Interviewer: What chemical problem does this site pose?

Designer: The target, a deoxyribodipyrimidine photo-lyase-related protein from Enterobacter, presents a helix rich in alanine and other nonpolar residues, flanked by polar and charged groups. A binder has to cover that surface while accommodating the charges. Every structure and binding verdict here comes from computation, not experiment.

Interviewer: The target sequence is: MTELRLILGDQLNPHHSWFDACNPNVIYVMLELRAETAYVLHHAQKVIAIFAAMRAFASALKEKGHRVRYVRLSDGSNRGALEDNLNALVAHYGADRVIWQEPDEWRLDTQLQAWANAASVETACVSSEHFFTHP

The starting 76-residue minibinder is: DKEKEDVIEAMIELYAKAILEGPKDSEKEFTEWFDANVAKTLEANPQWTPEGRKLFKQLGEGQKQMRLAKIRARNQ

How do they meet?

Designer: The binder's first helix lies along the target's Ile48, Ala52 and Ala56, with salt bridges to Arg55 and Arg72. Its third helix reaches the target's Gln45 and Ile48. All mutations are in the binder, and each mutant is built on and compared with the best design so far.

Interviewer: What happens with E9R and I12M?

Designer: The mutant ranks far worse, with no reliable pose. In the first helix, binder Glu9 pairs with target Arg55 and Arg72, while Ile12 rests against Ile48, Phe51, Ala52 and Arg55. Reversing the charge probably turns attraction into repulsion, though methionine may contribute.

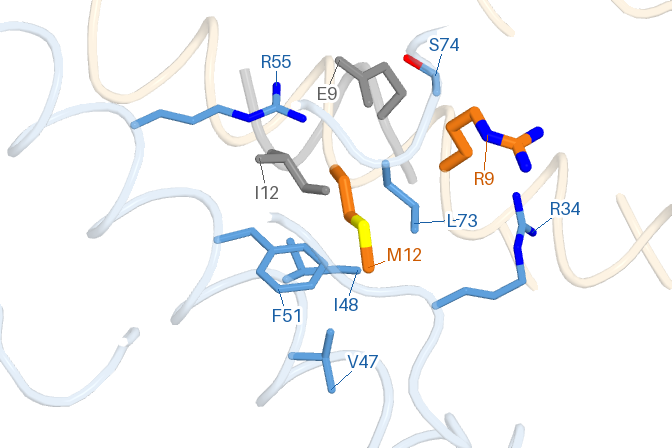
E9R and I12M near target Ile48, Phe51 and Arg55, with old side chains gray, new ones orange and target residues blue. In every panel, a dashed line is a polar contact in that particular model; only those that persist from model to model count as bonds in the text.

Interviewer: And Y15R with L59M?

Designer: The prediction is about level, so the starting design stays. Binder Tyr15 covers target Ala49 and Ala52, whereas arginine reaches only Ala52. In the third helix, methionine keeps leucine's contact with target Ile48 and adds a backbone hydrogen bond to Gln45. Small gains and losses may cancel.

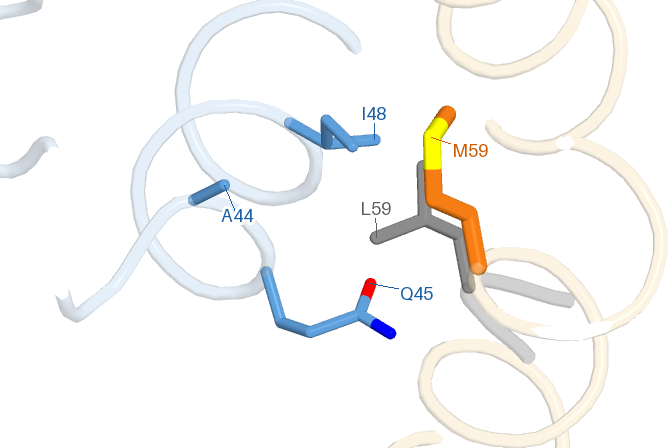
L59M beside target Ala44, Gln45 and Ile48.

Interviewer: E9Y and L59S?

Designer: They come out far behind in the prediction, and the binder cannot be placed with confidence. Tyrosine has no negative charge for the target's arginines, and serine is presumably a poor substitute for leucine against Ile48.

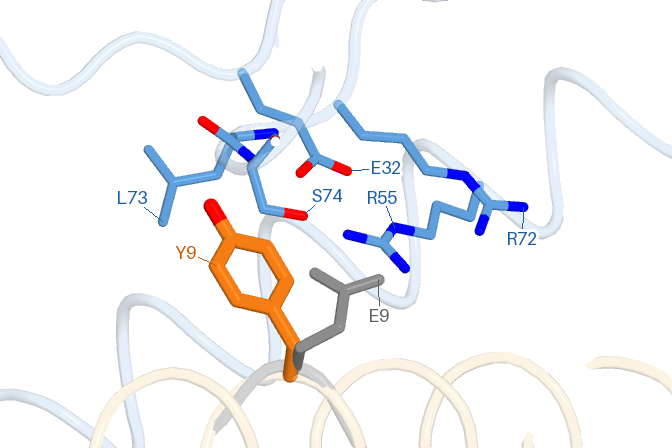
E9Y, overlaid on the earlier pose, near target Arg55 and Arg72.

Interviewer: What about E13V with Y15L?

Designer: This mutant is superior by the score and becomes the best design so far. Binder Glu13 has salt bridges to target Arg55 and Arg72, while valine only grazes Arg55, so those bridges appear dispensable. Leucine covers target Ala49 and Ala52 as tyrosine does, and may suit their methyl groups better. The third helix also gains hydrogen bonds to target Gln45. Neither mutation can take sole credit.

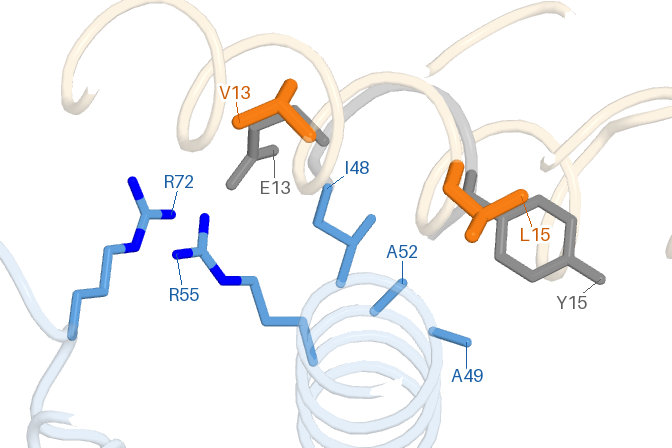
E13V and Y15L facing target Ala49, Ala52, Arg55 and Arg72.

Interviewer: With those carried forward, how do E9I and I12L fare?

Designer: They rank far worse, yielding no dependable pose. Leucine is a modest change of shape, but isoleucine removes the binder's remaining salt-bridge partner for target Arg55 and Arg72, which seems the likelier cause.

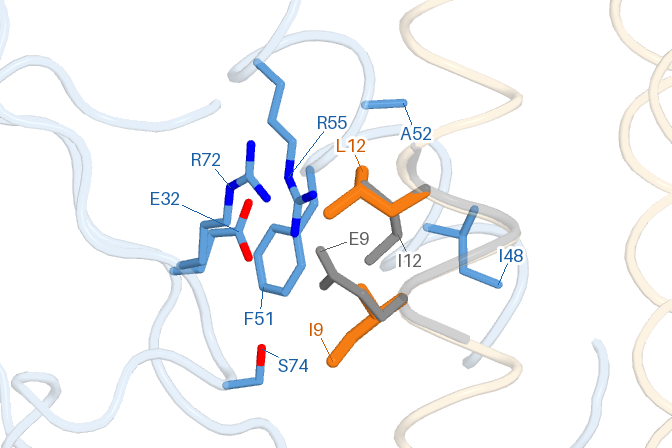
E9I and I12L, overlaid on the earlier pose, near target Phe51, Arg55 and Arg72.

Interviewer: E5N and Q63K?

Designer: The pair is computed to be unfavorable. Neither residue at binder position 5 touches the target steadily, and lysine keeps Gln63's hydrogen bonds to target Gln45 and its packing there and on Ile48. The contacts don't explain the drop.

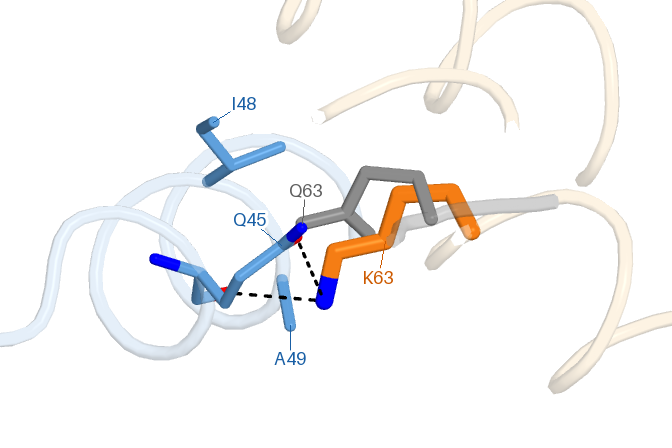
Q63K beside target Gln45, Ile48 and Ala49.

Interviewer: How about E5G with M11H?

Designer: That mutant is far inferior by the score. Binder position 5 still lacks a steady partner, and histidine meets target Ile48 as Met11 does. Possibly glycine loosens the first helix, or the more polar ring suits Ile48 poorly.

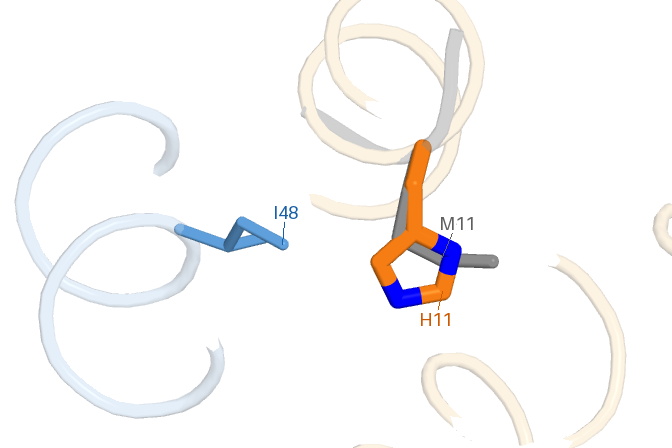
M11H next to target Ile48.

Interviewer: And E5L with A16P?

Designer: It falls far behind in the prediction. Leucine finds new contacts with target Arg34 and Leu73, and proline still touches Ala52, like binder Ala16. But binder Glu9 loses target Arg72, and binder Ile19 leaves Ala52 and Ala56. Proline lacks the backbone hydrogen that a helix needs, so it may distort the first helix.

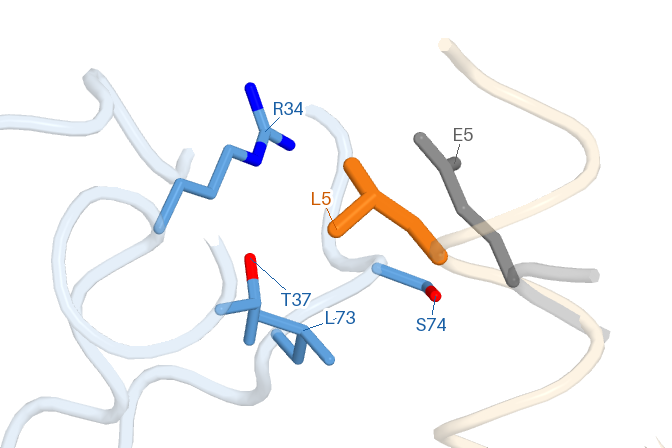
E5L near target Arg34, Thr37 and Leu73.

Interviewer: What do L59N and Q63I do?

Designer: They rank worse. Both binder positions still touch target Ile48, but their hydrogen bonds to Gln45 disappear. That loss may matter, as may placing polar asparagine against a nonpolar side chain.

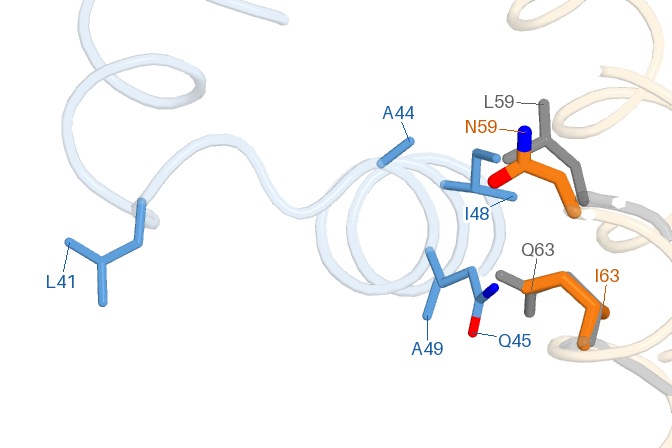
L59N and Q63I around target Ala44, Gln45 and Ile48.

Interviewer: I12F together with L15A?

Designer: The result is computed to be strongly unfavorable. Compared with binder Ile12, phenylalanine gains target Val47 but gives up Ala52. Alanine loses Leu15's packing on target Ala49 and only brushes Ile48 and Ala52. The bulky ring may keep the helices from seating closely.

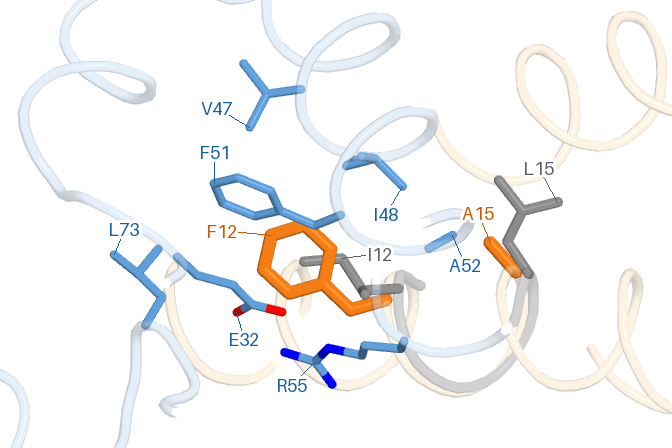
I12F and L15A near target Val47, Ile48, Phe51 and Ala52.

Interviewer: What about L55Y and Q63L?

Designer: This mutant comes out ahead in the prediction and is now the best design so far. Binder Leu55, in the third helix, has no steady partner, but tyrosine hydrogen-bonds to the backbone of target Tyr39 and packs against Leu41. Binder Glu5 and Ile8 also engage that Tyr39. Leu63 keeps glutamine's packing on target Gln45 and Ile48 without its hydrogen bonds, so those seem optional. The wider footprint plausibly helps, though neither mutation is isolated.

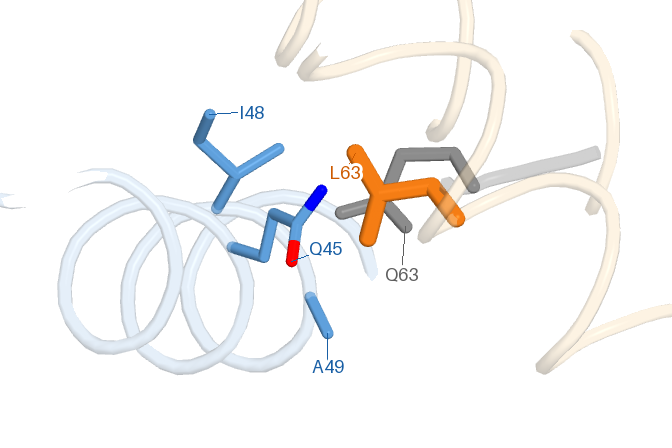
Q63L beside target Gln45, Ile48 and Ala49.

Interviewer: From there, E9D and Y55R?

Designer: They are inferior by the score. Aspartate, shorter than binder Glu9, keeps the bridge to target Arg55 but loses Arg72. Arginine replaces none of the binder tyrosine's contacts, and binder Glu5 lets go of target Tyr39. Either loss could be responsible.

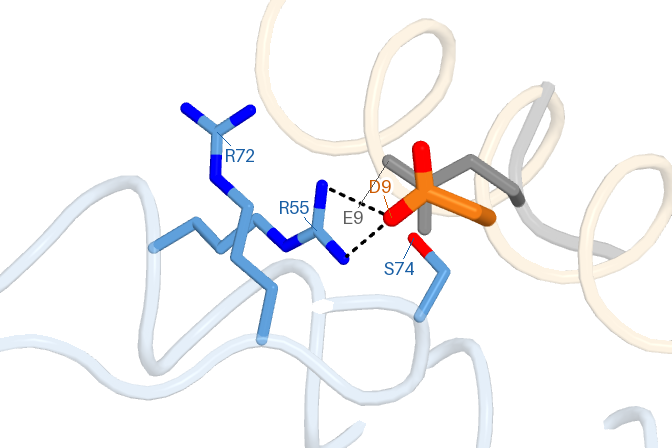
E9D near target Arg55, Arg72 and Ser74.

Interviewer: A16L and L20G?

Designer: That combination ranks far worse. Leucine at binder position 16 trades target Ala52 for Arg55 and Ala56, while glycine gives up Leu20's contacts with Ala56 and Ser59. Binder Ile19 also loses target Ala56, and binder Glu5 loses Tyr39. Crowding at one position and a gap at the other may shift the helix.

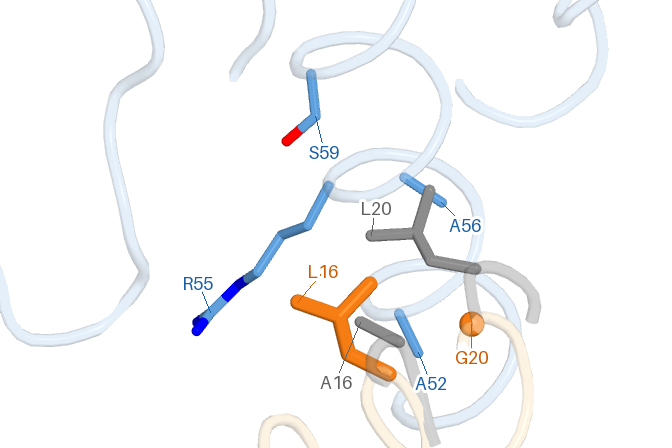
A16L and L20G along target Ala52, Arg55, Ala56 and Ser59.

Interviewer: And E9H with L15K?

Designer: The mutant is far inferior by the score, and its placement is uncertain. Histidine cannot supply glutamate's negative charge to the target's arginines. Lysine puts a charge where binder Leu15 covers nonpolar target Ile48, Ala49 and Ala52, which may add a penalty.

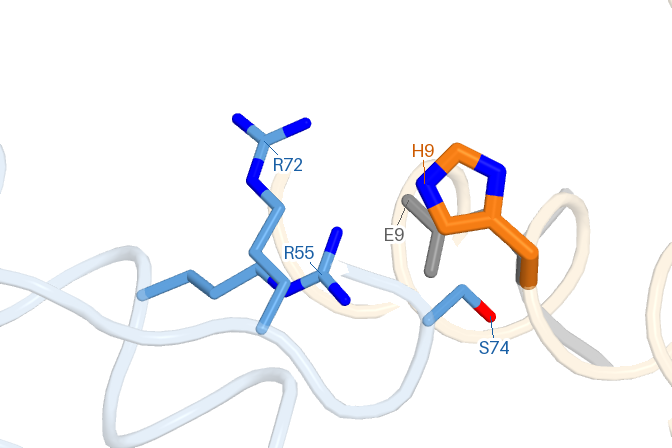
E9H, overlaid on the earlier pose, near target Arg55 and Arg72.

Interviewer: How do E9S and Y55I compare?

Designer: They come out far behind in the prediction. Serine forms no salt bridges and only skims target Leu73 and Ser74. Isoleucine loses the tyrosine's hold on target Tyr39 and Leu41, and binder Glu5 disengages too. Losing both attachments probably explains the drop.

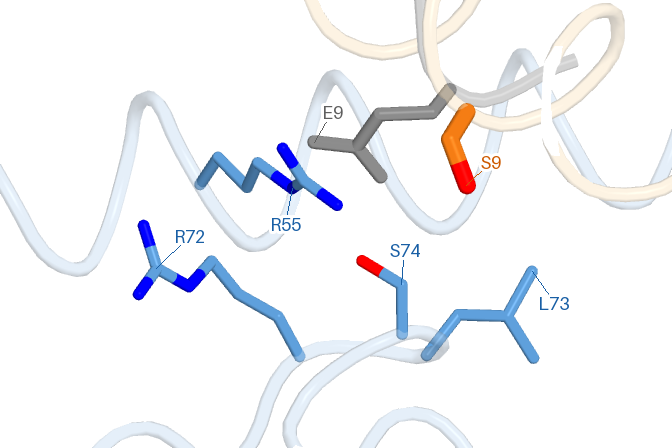
E9S near target Arg55, Arg72, Leu73 and Ser74.

Interviewer: E9A and I12N?

Designer: These are computed to be highly unfavorable, with no trustworthy pose. Alanine cannot pair with the target's arginines, and asparagine brings a polar amide to a spot bordered by target Ile48 and Phe51. Both are plausible liabilities.

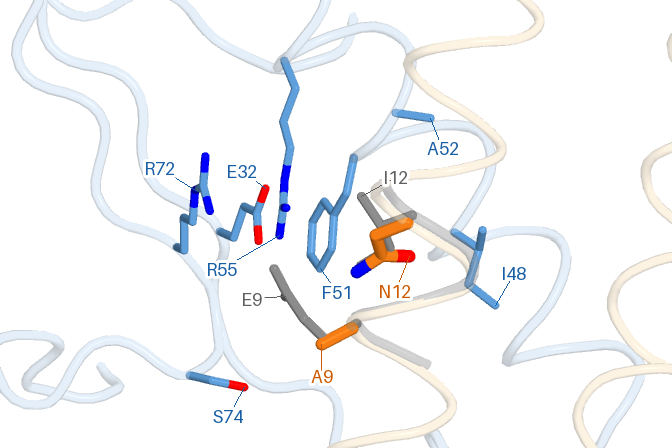
E9A and I12N, overlaid on the earlier pose, near target Ile48, Phe51, Arg55 and Arg72.

Interviewer: What happens with L15A and I19L?

Designer: The mutant ranks about the same and is not carried forward. Leucine covers target Ala52, Ala53 and Ala56, just as binder Ile19 does. Alanine gives up most of Leu15's packing, while binder Met66 picks up target Gln45 and Lys46, perhaps compensating. Since L15A is tolerated here, I12F looks the likelier problem in their earlier pairing.

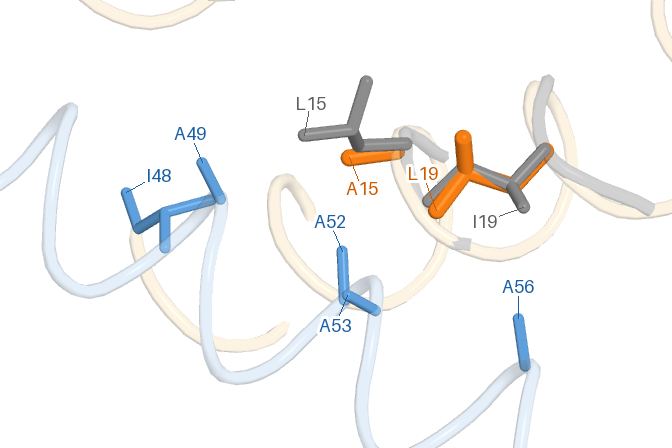
L15A and I19L facing target Ile48, Ala49, Ala52, Ala53 and Ala56.

Interviewer: And E9D with I12F?

Designer: It ranks far worse, without a credible pose. Aspartate keeps the charge but may again fall short of target Arg72, and phenylalanine may be too bulky beside Ile48 and Phe51.

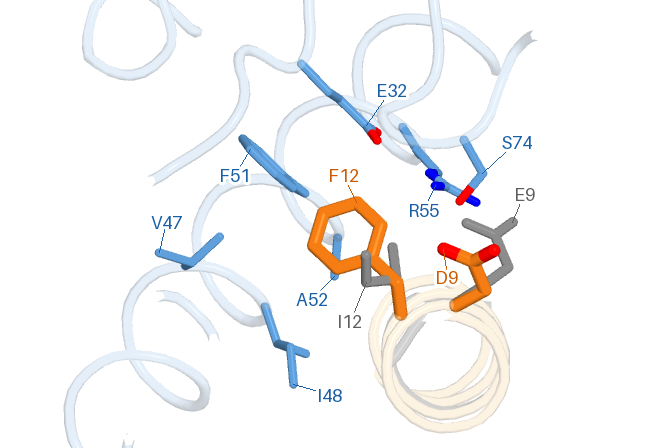
E9D and I12F, overlaid on the earlier pose, near target Ile48, Phe51 and Arg55.

Interviewer: What about E9L and M66R?

Designer: The prediction puts them far behind, and no pose is convincing. Binder Met66 makes only glancing contact with target Ala49, so losing Glu9's salt bridges is the more likely cause.

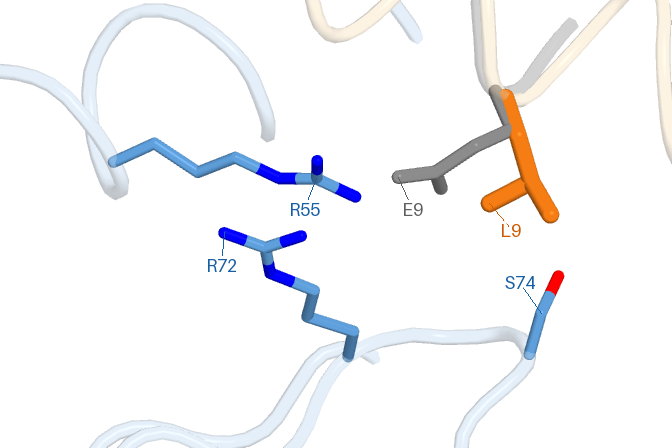
E9L, overlaid on the earlier pose, near target Arg55 and Arg72.

Interviewer: Which design is best overall?

Designer: The one carrying E13V, Y15L, L55Y and Q63L. It ranks better than the start, and its interface is predicted with confidence.

Its sequence is: DKEKEDVIEAMIVLLAKAILEGPKDSEKEFTEWFDANVAKTLEANPQWTPEGRKYFKQLGEGLKQMRLAKIRARNQ

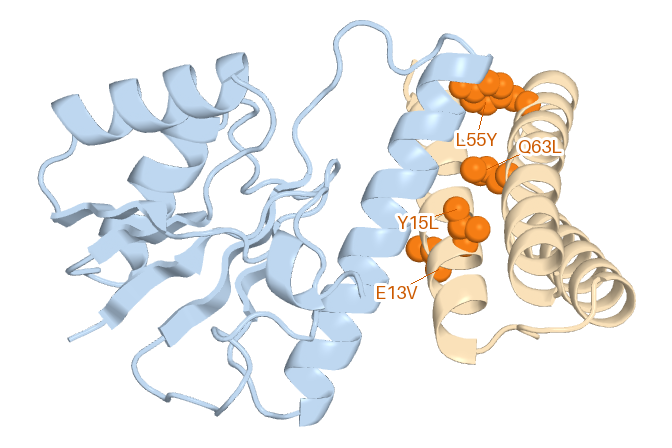
The final complex, with the target pale blue, the binder pale orange and the changed side chains as orange spheres.

Interviewer: What does this target want from a binder?

Designer: The predictions favor glutamate at binder position 9, bridging target Arg55 and Arg72 despite the like charge of nearby Glu32. Every mutant replacing it falls behind, although each carries another mutation too.

They also favor aliphatic side chains along the target helix: binder Ile12 at the center, small Ala16 against target Ala52, and Ile8, Met11, Leu15, Ile19 and Leu20 around them, with some latitude at 15 and 19. On the third helix, they favor binder Tyr55 reaching target Tyr39 and Leu41, with Leu59 and Leu63 covering Ile48.

They suggest avoiding a shortened, neutral or positive residue at binder position 9, bulk at 12 or 16, polar substitutes at 11 or 12, and glycine or proline within the first helix.